Scientist: The target is a DUF4376 domain-containing protein from Rhodobacterales: MTFTLNITTAEQRTAATREALLADVAGIRWQRETGGITLQDGSVVATDERSTAKLTATVTSLQNGMVTAPINFKFPQGWQPVSQAEIEAVAAAVAQHVQSCFDAELTVSGQIDALTDAEVLTFDVAAAFAAAMEMALETGT

The starting binder is a nanobody, numbered sequentially along its chain: QLQLVESGGGLVQAGGSMRLSCAASRNIIAYLVGWHRQAPGKQRELVAKIGLFGTNYADSVKGRFTISRDNTKNTVYLQMNSLKVEDTAVYYCAASYLDYGPDYWGQGTQVTVSS

Where does it sit?

Colleague: Its CDR loops meet a target strand and loop spanning Ile37 to Asp41, and helices carrying Ala89, Ala93, His97 and Leu137. All structures and binding effects here are predictions, not experimental findings.

Scientist: Binder Ile29 rests on target Ala85 and Ala89, Asp99 pairs backbones with target Thr38, and Gly101 grazes target Glu134 and Leu137. Any binding benefit from I29E, D99Y and G101R?

Colleague: None. They're a large predicted liability, so the starting design remains our reference, the best so far. No reliable pose emerges to show which replacement is responsible.

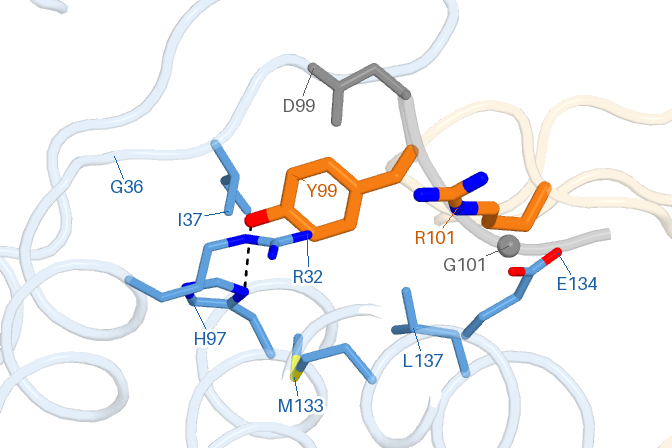
D99Y and G101R near target Ile37, Glu134 and Leu137, with old side chains gray, new ones orange and target residues blue. Throughout, dashed lines are the polar contacts of just the one model drawn; a bond that most other predictions lack is treated as absent in the text.

Scientist: Binder Tyr100 lies against target Arg32, Met133 and Leu137 and hydrogen-bonds to His97. Does the Y100D variant bind more tightly or more loosely?

Colleague: Far more loosely, by prediction. Its placement is uncertain, but a short, charged aspartate probably cannot cover the largely nonpolar surface under the ring.

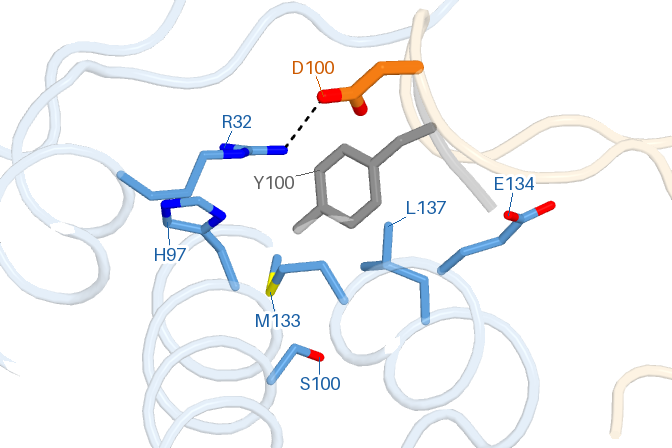
Y100D beside target Arg32, His97, Met133 and Leu137.

Scientist: Binder Leu32 touches target Gln40 and Asp41, Tyr97 lies along target Ala93, Gln96 and Leu137, and Leu98 nestles against target Ile37, Leu39 and Leu137. Are L32V, Y97R and L98Y together likely to gain or lose affinity?

Colleague: Likely to lose it. There is no dependable pose, though disturbing two neighbors on a hydrophobic patch is a plausible cause.

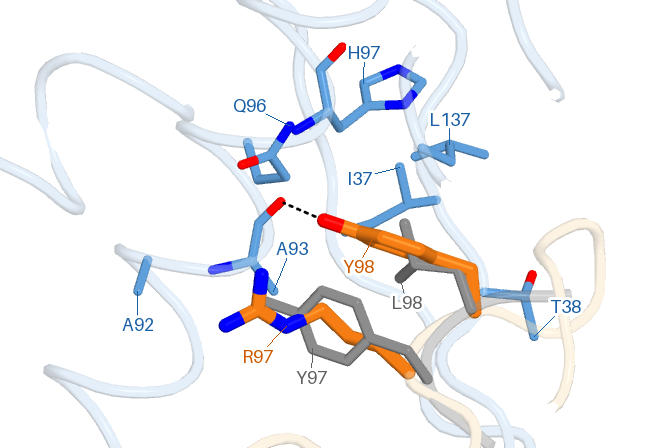
L98Y and Y97R near target Ile37, Ala93, Gln96 and Leu137.

Scientist: Binder Leu52 touches target Glu86, and its backbone bonds to Asp41. Changing it along with Leu32 and Tyr97 gives L32I, L52F and Y97L. Is that variant worse than the reference?

Colleague: Yes, predicted binding is much worse. Leucine lacks the ring and hydroxyl of Tyr97, which hydrogen-bonds to target Ala93, but without a settled pose that explanation is tentative.

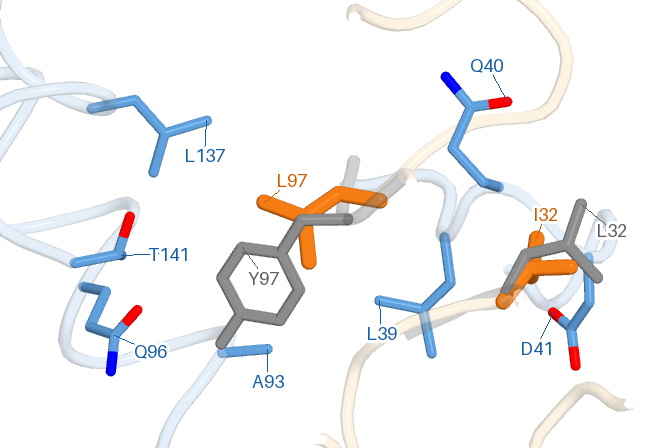
Y97L and L32I, laid onto the reference pose, near target Gln40, Asp41 and Ala93.

Scientist: Binder Ala30 meets target Ala89, Tyr31 brushes target Thr141, and Ser96 meets target Gln40. Is a variant with A30Y, Y31R and S96Y going to bind worse?

Colleague: Yes, far worse in the model. Its geometry is unresolved; two rings in place of small side chains may crowd the interface.

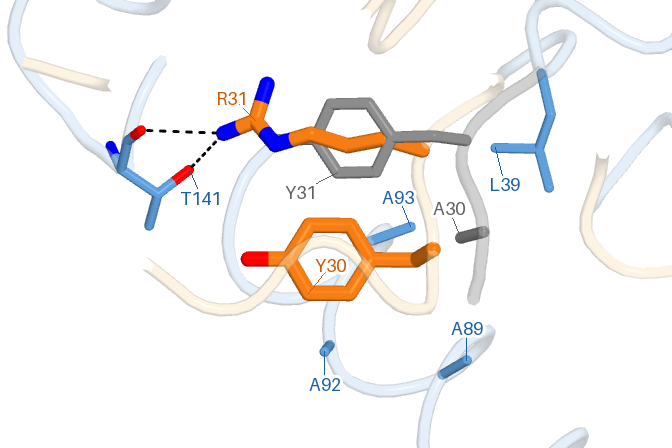
A30Y and Y31R near target Ala89, Ala93 and Thr141.

Scientist: Back to binder Leu98, on target Ile37, Leu39 and Leu137. Is binding lost with L98Y alone?

Colleague: Yes, predicted binding declines sharply, with no clear pose. With the loop in its starting arrangement, that patch seems to suit leucine better than a longer ring with a polar tip.

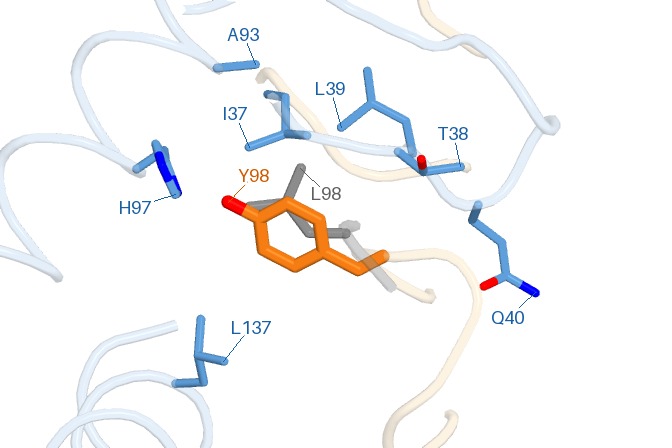
L98Y among target Ile37, Leu39, Gln40 and Leu137.

Scientist: Any benefit from I29E, D99Y and Y100G? The old residues contact target Ala85, Thr38 and His97, respectively.

Colleague: None, the set is a predicted liability. The variant cannot be placed reliably, but glycine removes the Tyr100 ring and may make the loop floppier.

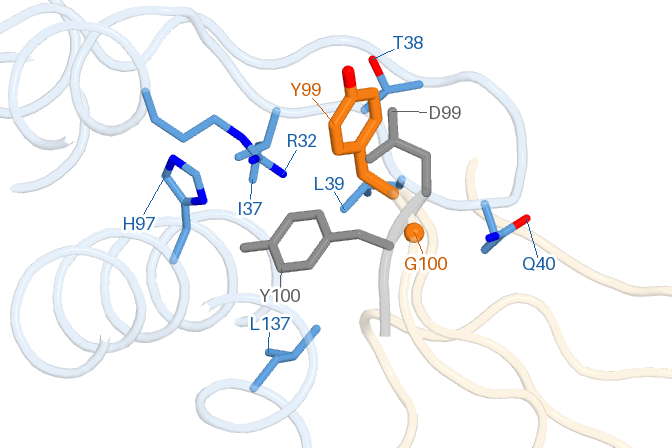
D99Y and Y100G, laid onto the reference pose, near target Thr38, His97 and Leu137.

Scientist: Take I29E, L98Y and D99Y, where the old residues meet target Ala85, Leu39 and Thr38, respectively. Tighter or looser?

Colleague: Predicted to be tighter, and this becomes the reference. The pose shifts. Binder Tyr99 now lies against target Ile37, Ala93, Gln96 and Leu137 and hydrogen-bonds to His97. Binder Tyr98 rests on target Leu39 and Asp41 and pairs backbones with Gln40. Binder Glu29 hydrogen-bonds to target Ser83, though close to the like charge of Glu86.

Each replacement has appeared in a losing variant, so context matters. Tyr99 may take over the hydrophobic patch from Leu98, letting Tyr98 settle nearby while Tyr100 stays on target Leu137.

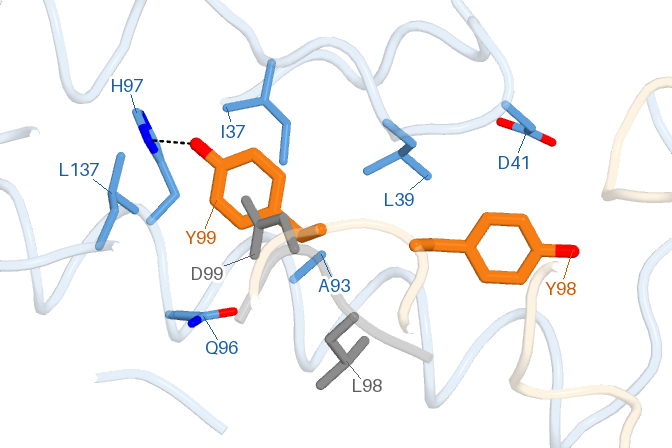
D99Y and L98Y near target Ile37, Leu39 and His97, with the old binder laid onto the new pose.

Scientist: Binder Leu32 still touches target Gln40 and Asp41, Tyr98 covers target Leu39, and Tyr100 makes a backbone hydrogen bond with target Gln96. Should L32T, Y98M and Y100L gain or lose affinity?

Colleague: They're expected to lose a great deal. No trustworthy pose shows why, although methionine and leucine may be poor substitutes for two flat rings.

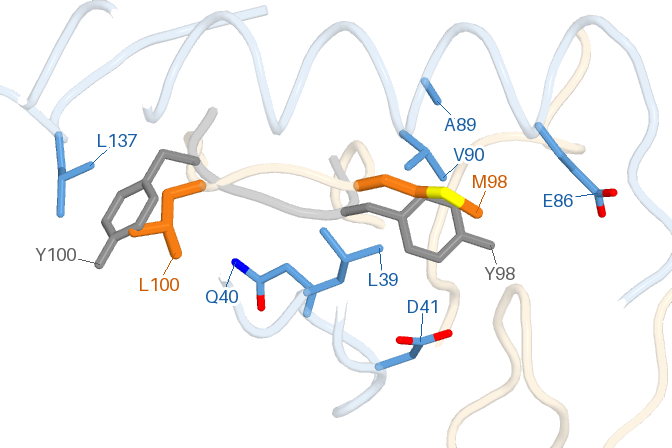
Y98M and Y100L near target Leu39, Asp41 and Leu137.

Scientist: Y98R, Y99L and Y100M replace the whole tyrosine run that covers target Ile37, Leu39, His97 and Leu137. Is that worse than the reference?

Colleague: Yes, computed binding is far worse, and the pose is uncertain. Leucine cannot form a side-chain hydrogen bond to target His97, and arginine may bring charge too near Leu39. Either could contribute.

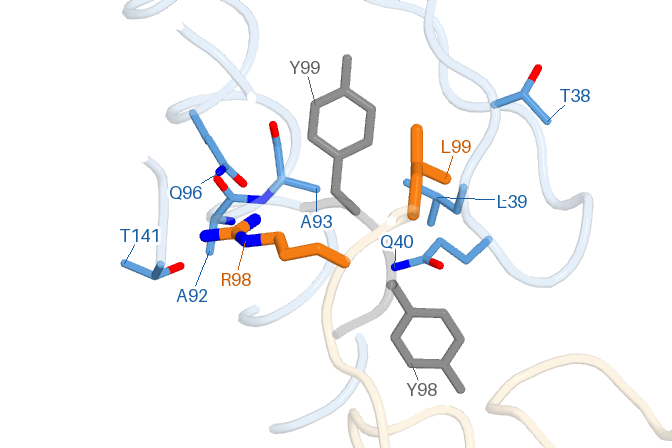
Y99L and Y98R, laid onto the reference pose, near target Leu39, Gln40 and Ala93.

Scientist: Is L32V alone, at the contact with target Gln40 and Asp41, going to bind worse?

Colleague: No, it's predicted to bind better, and it becomes the reference. Valine keeps both contacts. Binder Lys49 gains a hydrogen bond to the target's Gln40 backbone and Tyr98 reaches target Ala89, while binder Tyr97 loses its backbone bond to Gln40. The shorter side chain probably lets its neighbors settle around this target loop, a benefit not apparent in the earlier combination with Y97R and L98Y.

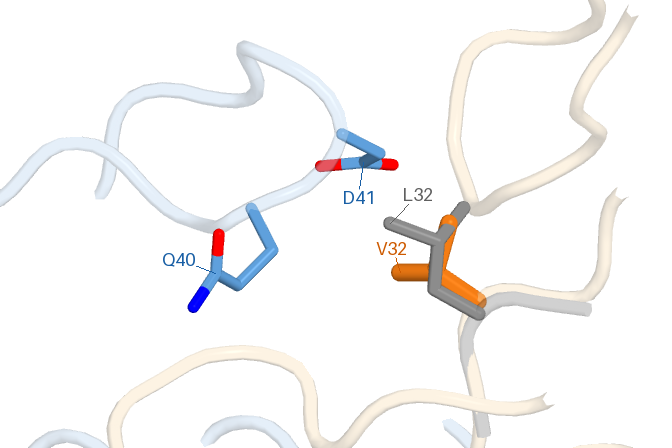
L32V beside target Gln40 and Asp41.

Scientist: Binder Tyr98 now touches target Leu39, Asp41 and Ala89, Tyr100 touches target Leu137, and Pro102 has no lasting contact. Is binding lost with Y98L, Y100G and P102K?

Colleague: Yes, modelled binding falls steeply. Leu98 keeps the backbone pairing and target Ala89 but leaves Leu39 and Asp41. Gly100 only skims target Gln40, and Lys102 finds no steady partner. Elsewhere, binder Leu52 leaves target Phe75, Phe53 leaves target Gln77, and Arg69 loses a salt bridge with target Glu86. Removing both rings may loosen the wider interface.

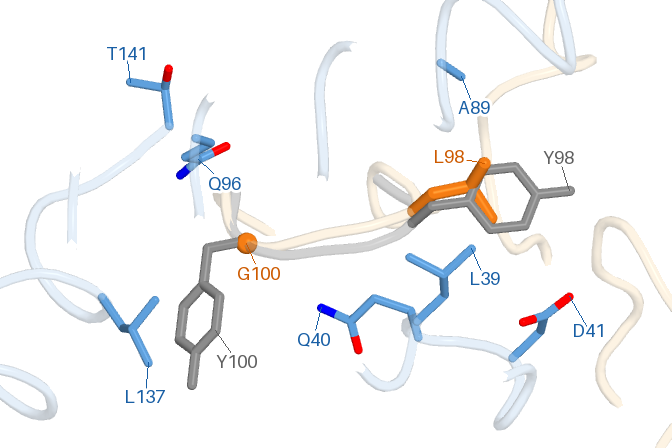
Y98L and Y100G near target Leu39, Gln40, Ala89 and Leu137.

Scientist: Binder Gly54 and Pro102 lack steady contacts, and Tyr97 now only brushes target Gln40. Any benefit from G54F, Y97R and P102K?

Colleague: Yes, a large predicted benefit, and all three carry forward. Phe54 lies across target Asp41, Gly42 and Ser43, with a backbone hydrogen bond to Asp41. Binder Phe53 gains target Gly78, and Tyr98 trades target Asp41 for Val90. Arg97 and Lys102 hardly reach the target. A ring covering the exposed backbone around a glycine is the likeliest explanation, but no variant isolates G54F.

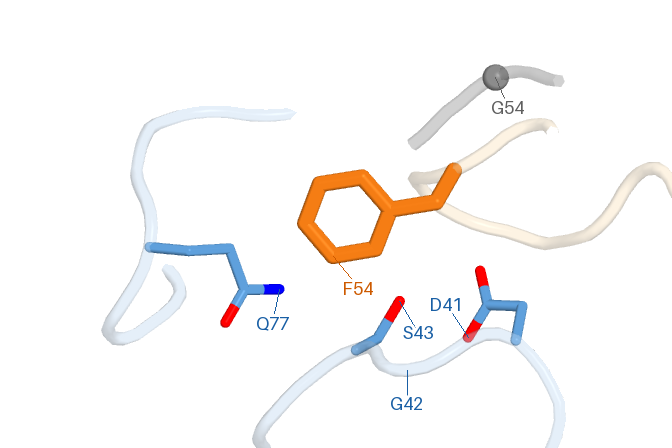
G54F beside target Asp41, Gly42, Ser43 and Gln77.

Scientist: Binder Asn27 grazes target Ala85, and Arg97 grazes target Gln40. Binder Leu52 sits against target Phe75 and Glu86, with backbone bonds to Asp41 and Gln80. Do N27L, L52R and R97T make binding tighter or looser?

Colleague: Much looser, the model predicts, with no reliable pose. L52R is the natural suspect, since it puts a long, charged side chain at a partly hydrophobic contact, but the other replacements may matter too.

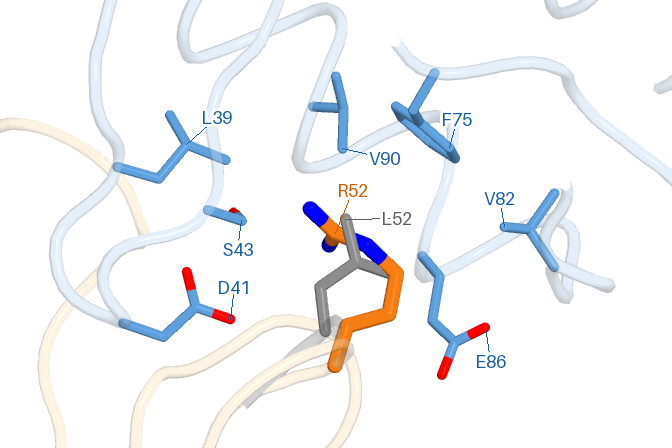
L52R among target Leu39, Asp41, Phe75 and Glu86.

Scientist: Binder Glu29 bonds to target Ser83 and touches Ala85, near the negative Glu86. Is E29L likely to gain or lose affinity?

Colleague: It's predicted to lose heavily. Leu29 touches target Glu86 but gives up Ser83 and Ala85. Binder Phe54 also loses its bond to target Asp41, and Tyr98 leaves target Val90. Glutamate's hydrogen bond may help position the binder, outweighing any repulsion.

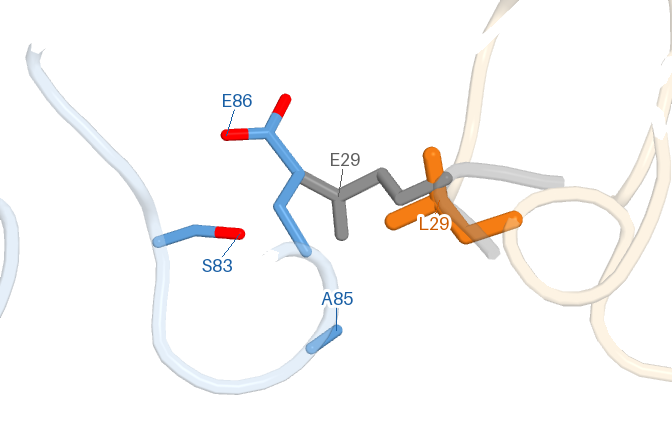
E29L beside target Ser83, Ala85 and Glu86.

Scientist: Which design is best overall?

Colleague: The one carrying I29E, L32V, G54F, Y97R, L98Y, D99Y and P102K. It has a confidently modelled interface and is predicted to bind far better than the start: QLQLVESGGGLVQAGGSMRLSCAASRNIEAYVVGWHRQAPGKQRELVAKIGLFFTNYADSVKGRFTISRDNTKNTVYLQMNSLKVEDTAVYYCAASRYYYGKDYWGQGTQVTVSS

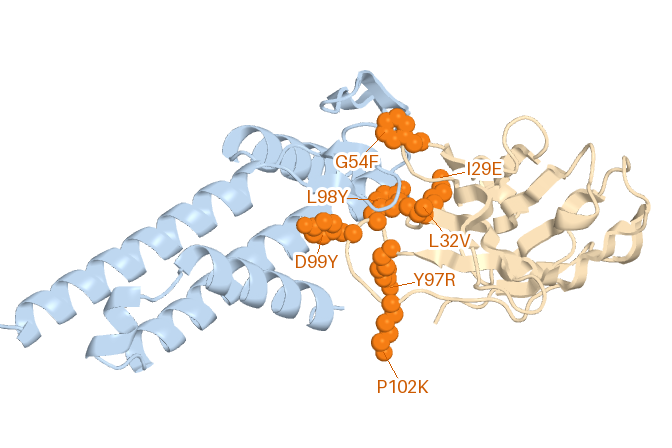
The final complex, with the target pale blue, the binder pale orange and side chains that differ from the start as orange spheres.

Scientist: What does this target want from a binder?

Colleague: The predictions favor tyrosines together at binder positions 98 to 100, covering target Ile37, Leu39 and the adjoining helices, with Tyr99 hydrogen-bonding to target His97. Around the target's Gln40 to Ser43 stretch, they favor a compact valine at 32, leucine at 52 and phenylalanines at 53 and 54, supported by backbone hydrogen bonds and binder Lys49. At 29, they prefer a glutamate that reaches target Ser83.

They disfavor leucine at 29 and, in the starting pose, aspartate at 100 or tyrosine at 98 on its own. Stripping rings from the tyrosine run, adding charge at 52 and adding bulk at 30 and 96 also look best avoided, though that evidence comes from combined replacements.